A glutamate on one helix of the target, a DUF1877 family protein from Pseudomonadota, sits where both chains of an antibody Fv reach it. Around it lies a largely acidic surface, interrupted by aromatic and aliphatic side chains.

Target sequence: MSIRGTFYAVTDSQLARVLEGSLDGDDFLAGHSPEAPAERFSGGEAVWYELTKLLGPEDGCGVEGTEVIPEGGAYSFSADVQRISGRLSALDREELTRRYAELDTDFAFDEIYAAILGLVPFYQRLAATKLAMLFNVR

Starting Fv: VH: QVKLVQSGAEVKKPGASVKVSCKASGYIFTRYSIAWVRQAPGQGLEWIGEIRPRSGITNYAQKFQGRATMTADTSTSTVYMELSSLRSEDTAVYYCARILGRRSAMGVWGQGTTVTVSS VL: DIQMTQSPSSLSASVGDRVTITCQASQDIDYRLNWYQQKPGKAPKLLIYYADILYSGVPSRFSGSGSGTDYTFTISSLQPEDIATYYCQQSYKYPPTFGGGTKVEIK

Co-folded model of the target and the binder:
Amino acid sequence: MSIRGTFYAVTDSQLARVLEGSLDGDDFLAGHSPEAPAERFSGGEAVWYELTKLLGPEDGCGVEGTEVIPEGGAYSFSADVQRISGRLSALDREELTRRYAELDTDFAFDEIYAAILGLVPFYQRLAATKLAMLFNVR
Amino acid sequence: QVKLVQSGAEVKKPGASVKVSCKASGYIFTRYSIAWVRQAPGQGLEWIGEIRPRSGITNYAQKFQGRATMTADTSTSTVYMELSSLRSEDTAVYYCARILGRRSAMGVWGQGTTVTVSS
Amino acid sequence: DIQMTQSPSSLSASVGDRVTITCQASQDIDYRLNWYQQKPGKAPKLLIYYADILYSGVPSRFSGSGSGTDYTFTISSLQPEDIATYYCQQSYKYPPTFGGGTKVEIK
Repeated sequence: MSIRGTFYAVTDSQLARVLEGSLDGDDFLAGHSPEAPAERFSGGEAVWYELTKLLGPEDGCGVEGTEVIPEGGAYSFSADVQRISGRLSALDREELTRRYAELDTDFAFDEIYAAILGLVPFYQRLAATKLAMLFNVR
Repeated sequence: QVKLVQSGAEVKKPGASVKVSCKASGYIFTRYSIAWVRQAPGQGLEWIGEIRPRSGITNYAQKFQGRATMTADTSTSTVYMELSSLRSEDTAVYYCARILGRRSAMGVWGQGTTVTVSS
Repeated sequence: DIQMTQSPSSLSASVGDRVTITCQASQDIDYRLNWYQQKPGKAPKLLIYYADILYSGVPSRFSGSGSGTDYTFTISSLQPEDIATYYCQQSYKYPPTFGGGTKVEIK
């Protein structure tokens, strides 16, 4: 599978400019720009679809969808990241197992869960530093 | 530069239909949704609906459901909005606008198309 | 539909004055509040989105704030070119809805 999902730590200004089109999102994420995301989280790239199903928008895959960067993605401005960090930290294995049971996938639960466990401290850093999140599938 | 150019003014009789075009340039057409907003004389702004050009997925305000039809032609980078069964209260300036994301702010606007419905 | 109540409906102020416009939503819209400027015979222009993010090319004298149901738009020092009608708009739920507008004039 060549399609991967990646989470990026960006400023509200960078996110705004990507959405407006004044900062080319493909170049920005590819490192072909004078600016770069502050951080990226790649711990669940192969299970991006499963992450979107288990977490949903309020639990960490972005509160707004966008097609500004192909093949698409979602984002959360820093105000939303503050709220999401708390919600993501409160998710437990038992609840996620219940959601997984409804999911048609060949990936094991433990593989997806490991990605979620890695995403928790990523969101905590974003919240602590007032950063936004950009999620891109490509 | 990003630009939205709309078709010219229309005068219609009650019961007719009108189709307004919105041609986009200066950006990759399929990456942004287009909204339609109208403004009756002396009135505020009223959202009609939006279309995602890549997929053709649309969303309409309940008031316009069944009367408004939005389509996109990716080969010409043009969005169309058709309003049927026109009444005098449909007299307005009709704007297209490019949305930053889904259900988001309208950052770039067309110049407007005046539609007059009179008997 | 989410109702947007904008006040005042009109105001008159002198060049250099601080101008404040408020917008109240009928439910929590969680920062999904945008502000537009419209001059007579022209299309609206986006000034601020996501409650407080300044759109590209917009002068810094324009700002927004608020949360929940209550939002505020401010012009820190009114200029002659700011004569316009200003609209708030929620983008939290379909259909997006607009406030009734505030007409700003120079005294």

Binder residues are marked HC (heavy chain) or LC (light chain) and numbered sequentially along each chain, not by an antibody scheme. Unmarked residues belong to the target. All structures and outcomes here are model predictions, and none comes from an experiment.

That glutamate, Glu20, is initially surrounded by HC Arg98, HC Leu100, LC Tyr49, LC Tyr55 and LC Ser56. Each variant is compared with the working design, the best one so far.

What happens when CDR-L2 takes the mutations LC Y50L and LC S56N? The result is a large predicted loss. LC Tyr50 normally rests against Phe77 and hydrogen-bonds to Asp80, while LC Ser56 hydrogen-bonds to Glu20. The model cannot place the variant reliably, so its contacts are unknown, though leucine lacks both the ring and the hydroxyl of tyrosine.

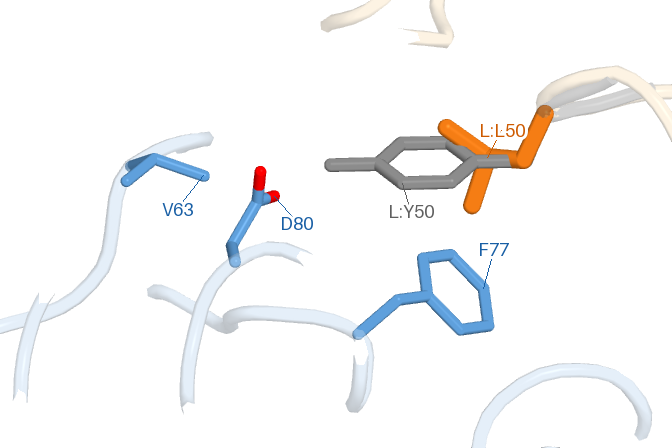
LC Y50L overlaid on the earlier pose near Val63, Phe77 and Asp80, with the old side chain gray, the new orange and target residues blue. Each close-up shows one of several predicted models, with close polar atoms joined by dashes; the text follows the consensus of the predictions, so the two can differ.

How do LC D30N in CDR-L1 and LC Y49F in the framework fare? Predicted binding is about unchanged, and neither is kept. LC Asn30 escapes repulsion from Asp80 but gives up a salt bridge to Arg83. Without a hydroxyl, LC Phe49 leaves Glu20 and lies against Ala16 and Phe77, and the LC Ser56 backbone also releases Glu20. These changes may cancel.

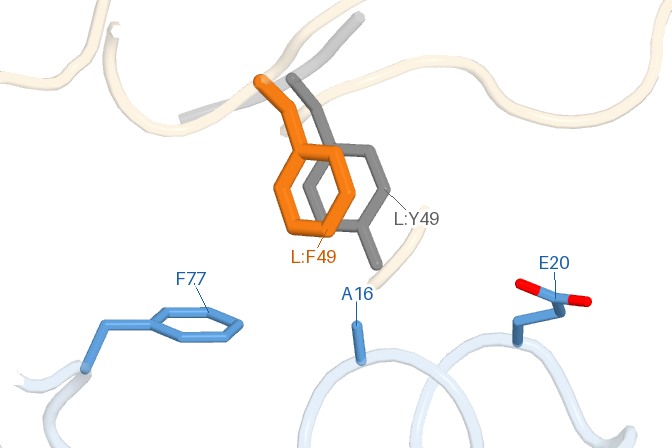
LC Y49F with Ala16, Glu20 and Phe77.

What about HC L100I and HC R102T in CDR-H3? They bring a predicted gain, and this variant becomes the working design. HC Ile100 leans on Glu20 as leucine did. HC Thr102 exchanges arginine's Gly65 contact and Glu67 salt bridge for packing against Tyr75. Between them, the HC Gly101 backbone gains hydrogen bonds to Thr66 and the Leu19 backbone, while HC Tyr32 loses its bond to Leu19. The beta-branched side chains may settle the loop, though neither can be credited alone.

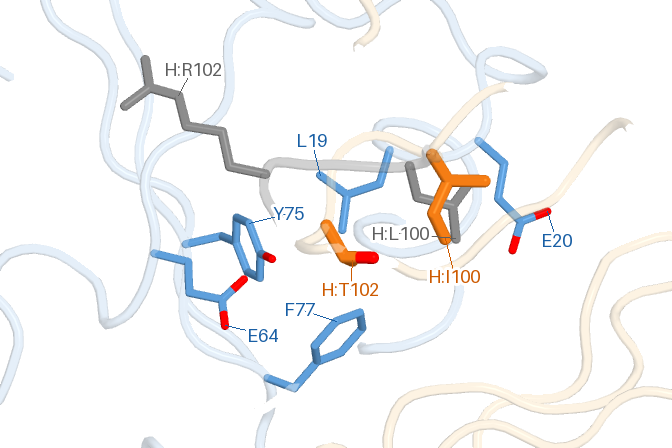
HC L100I and HC R102T near Leu19, Glu20 and Tyr75, with the old binder overlaid on the new pose.

How does the model respond to HC R31W in CDR-H1 with HC G101M? It predicts a large loss and finds no dependable pose. HC Arg31 ordinarily forms a salt bridge with Asp26, hydrogen-bonds to the Val68 backbone and lies along Val68 and Pro70. Tryptophan cannot supply that charge, and methionine might disturb the glycine's backbone bonds.

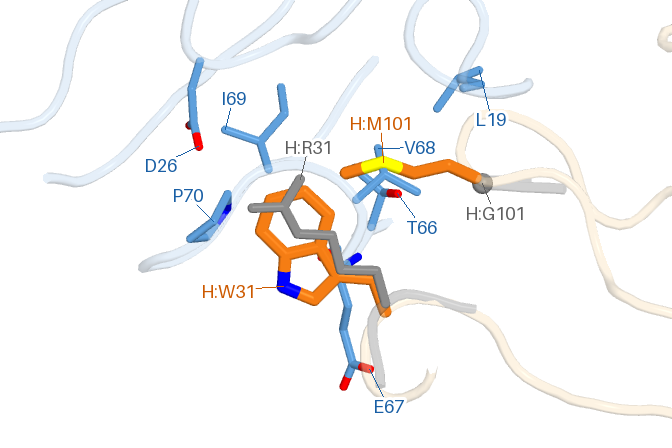
HC R31W and HC G101M overlaid on the earlier pose near Leu19, Asp26, Thr66 and Val68.

What follows from HC T102V with LC S56R? By the model, this variant is far less likely to bind, and its placement is uncertain. Valine resembles the threonine that meets Tyr75 but has no hydroxyl. Arginine might seem suited to Glu20, yet it may be too long to reproduce serine's close hydrogen bonds.

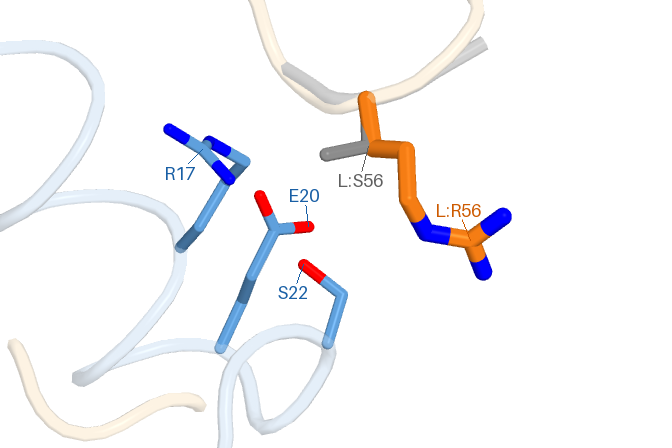
LC S56R with Arg17, Glu20 and Ser22.

Where do HC R103N in CDR-H3 and LC Y55L in CDR-L2 lead? They lead to a predicted loss. HC Asn103 only grazes Glu64 and Tyr75, like the arginine, and LC Leu55 still meets Glu20. Elsewhere, the HC Gly101 bond to Leu19 and the HC Thr102 packing against Tyr75 disappear. New contacts from HC Tyr32 to Glu20 and LC Tyr49 to Ala16 apparently do not compensate.

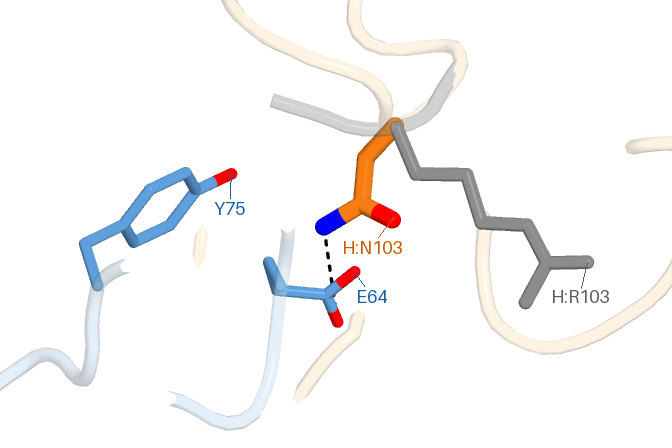
HC R103N with Glu64 and Tyr75.

What if HC I100L is paired with HC R103S? The model finds binding less likely. The restored leucine still touches Glu20, and HC Ser103 hydrogen-bonds to Glu64, which arginine hardly reached. The contacts do not explain this loss.

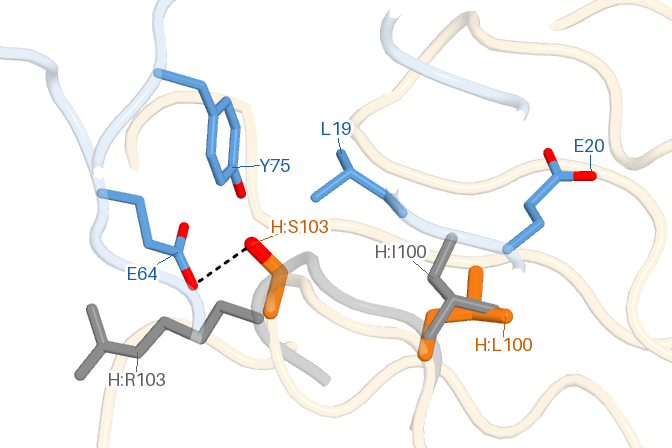
HC I100L and HC R103S with Leu19, Glu20, Glu64 and Tyr75.

How does HC G101M do alongside HC R103P? The prediction is about level, so the working design stays. HC Met101 loses glycine's backbone bonds but takes over Tyr75 from HC Thr102, and HC Tyr32 regains its bond to Leu19. HC Pro103 makes no lasting contact. Since methionine is tolerated here, the earlier loss with HC R31W may owe more to the tryptophan.

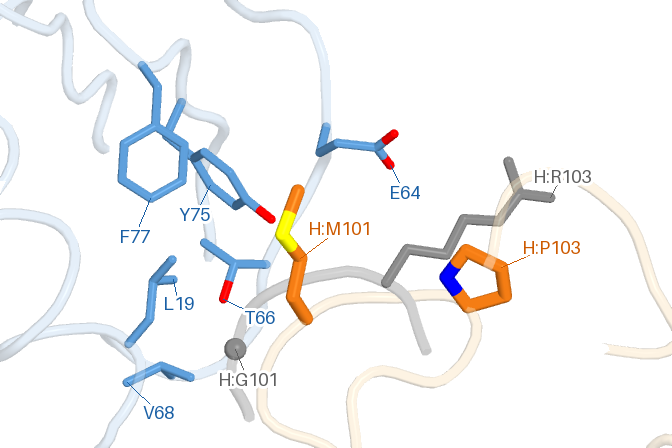
HC G101M and HC R103P with Leu19, Glu64, Thr66 and Tyr75.

What comes of HC R31Y with HC G101S? A large predicted loss follows, with no trustworthy pose. Tyrosine cannot form the salt bridge to Asp26, and even serine may restrict a backbone that glycine brings close to Leu19 and Thr66.

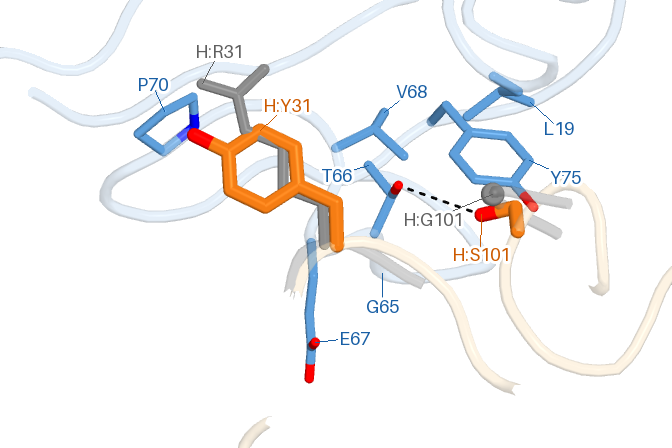
HC R31Y and HC G101S with Leu19, Thr66, Val68 and Pro70.

And HC G101W with LC Y50V? Binding is modelled as far less likely, and no clear arrangement emerges. Tryptophan may crowd the loop's approach to Leu19, while valine removes the ring that lay against Phe77. Either could be responsible.

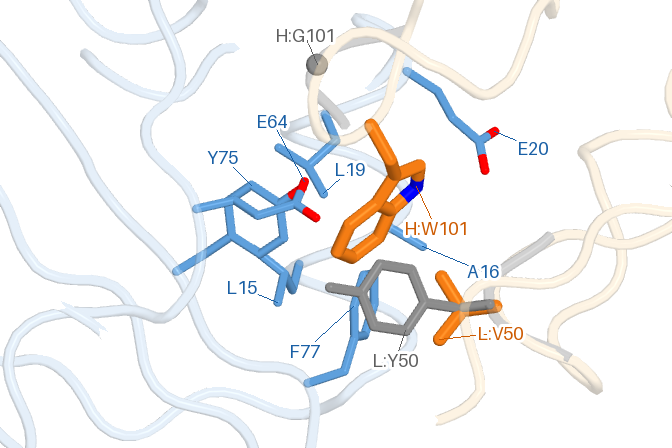
HC G101W and LC Y50V overlaid on the earlier pose near Leu19, Tyr75 and Phe77.

What do LC Y49R and LC S56R do on this acidic surface? They produce a large predicted loss. Both original residues hydrogen-bond to Glu20, and the tyrosine also packs against Glu20 and Phe77. The variant has no reliable pose, but the result suggests that fit around Glu20 matters more than added positive charge.

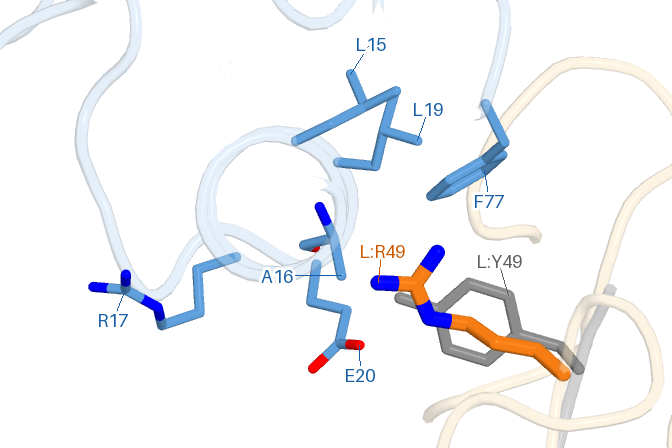
LC Y49R overlaid on the earlier pose near Ala16, Glu20 and Phe77.

How about LC D30Y with LC K93D in CDR-L3? This variant is more likely to bind, by the model, and becomes the working design. LC Tyr30 only brushes Asp80, so aspartate's repulsion from Asp80 and its salt bridge to Arg83 both go. LC residue 93 has no persistent target contact before or after. Relieved repulsion could contribute, but the LC D30N variant also removed it without a gain, so the cause remains unclear.

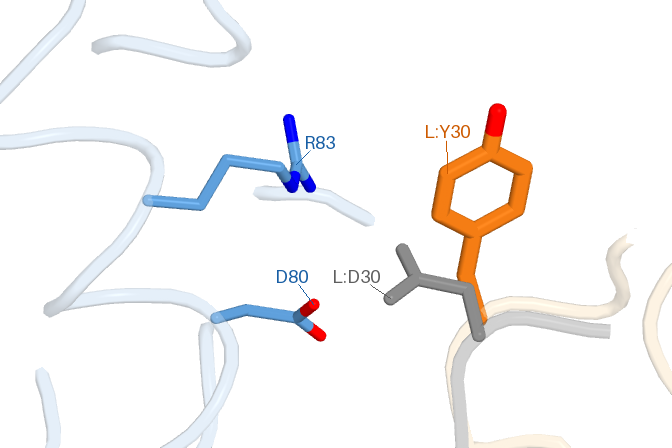
LC D30Y with Asp80 and Arg83.

What does HC R31Y do when joined by HC G101V? The predicted loss is large. HC Tyr31 rests against Glu67 and Val68 but lacks the Asp26 salt bridge, the Val68 hydrogen bond and the Pro70 contact. HC Val101 trades glycine's backbone bonds for packing against Leu19 and Tyr75, and HC Thr102 loses Tyr75. The new packing seems a poor substitute for the polar contacts.

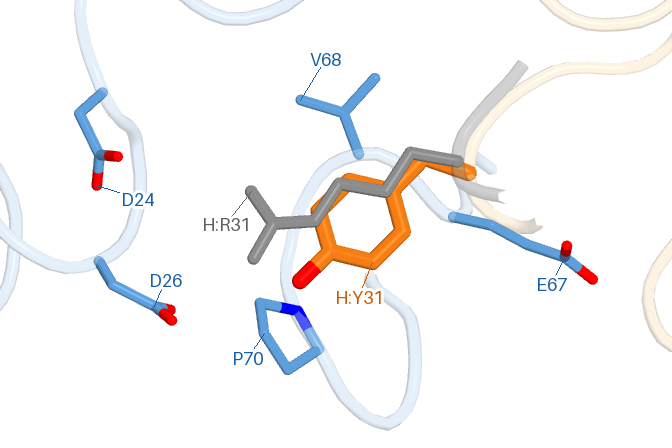
HC R31Y with Asp26, Glu67, Val68 and Pro70.

How do HC R31H and HC I100L fare together? The model predicts a loss. HC His31, shorter and mostly neutral, retains only the packing against Val68. HC Leu100 still meets Glu20, while HC Thr102 switches from packing against Tyr75 to hydrogen-bonding with it. The missing arginine is a plausible cause, although HC I100L also featured in an earlier loss.

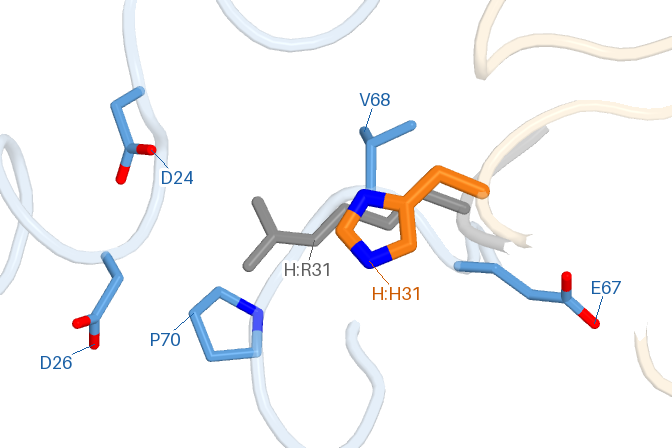
HC R31H with Asp26, Val68 and Pro70.

What if CDR-H1 takes HC T30I and HC R31I? The variant is far less likely to bind, by the model. HC Ile30 skims Glu67 just as threonine did, while HC Ile31 scarcely reaches Glu67 and Val68. A short nonpolar side chain cannot make arginine's salt bridge or hydrogen bond, which probably accounts for much of the loss.

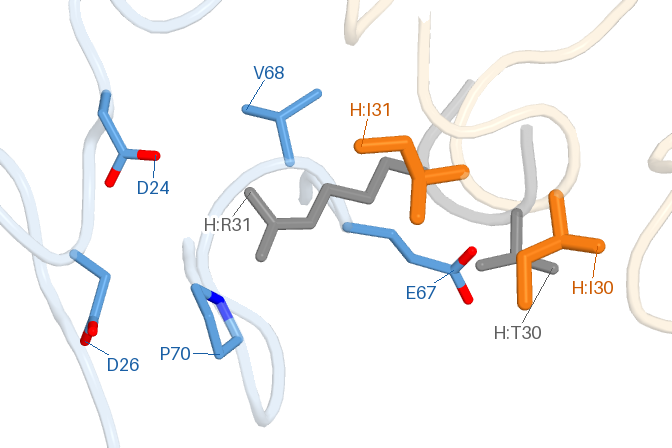
HC T30I and HC R31I with Asp26, Glu67 and Val68.

The best design overall carries HC L100I, HC R102T, LC D30Y and LC K93D. It shows a large predicted gain over the start, with moderate confidence in its modelled interface.

Final Fv: VH: QVKLVQSGAEVKKPGASVKVSCKASGYIFTRYSIAWVRQAPGQGLEWIGEIRPRSGITNYAQKFQGRATMTADTSTSTVYMELSSLRSEDTAVYYCARIIGTRSAMGVWGQGTTVTVSS VL: DIQMTQSPSSLSASVGDRVTITCQASQDIYYRLNWYQQKPGKAPKLLIYYADILYSGVPSRFSGSGSGTDYTFTISSLQPEDIATYYCQQSYDYPPTFGGGTKVEIK

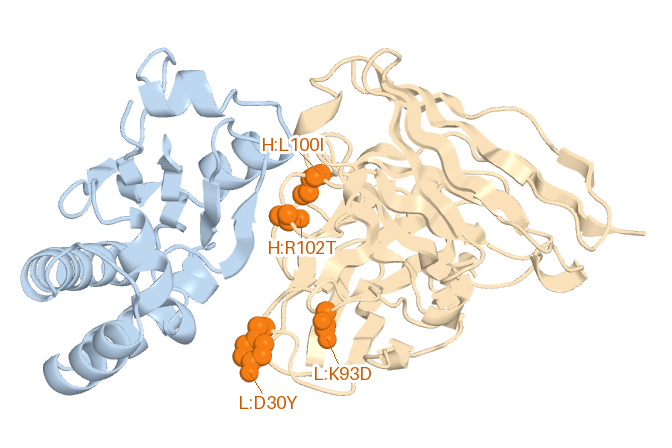
The final complex, with the target pale blue, the binder pale orange and side chains that differ from the start as orange spheres.

Against this target, the predictions favor arginine at HC 31, long and charged enough to pair with Asp26 while lying along Val68 and Pro70. Every variant replacing it fares worse, though always with a second mutation. In CDR-H3, they favor the compact run of HC Ile100, HC Gly101 and HC Thr102, which brings backbone to Leu19 and Thr66 and side chains to Glu20 and Tyr75.

Around Glu20, they favor hydroxyls from LC Tyr49 and LC Ser56, packing from LC Tyr55, and HC Arg98 bonding to its backbone. The ring of LC Tyr50 suits Phe77, and LC Arg32, never varied, pairs with Glu64 and Asp80. LC Tyr30 and LC Asp93 are favored together, for uncertain reasons. The predictions argue against crowding Glu20 with more arginines, swapping the contacting tyrosines for aliphatic residues, or giving up the salt bridge to Asp26.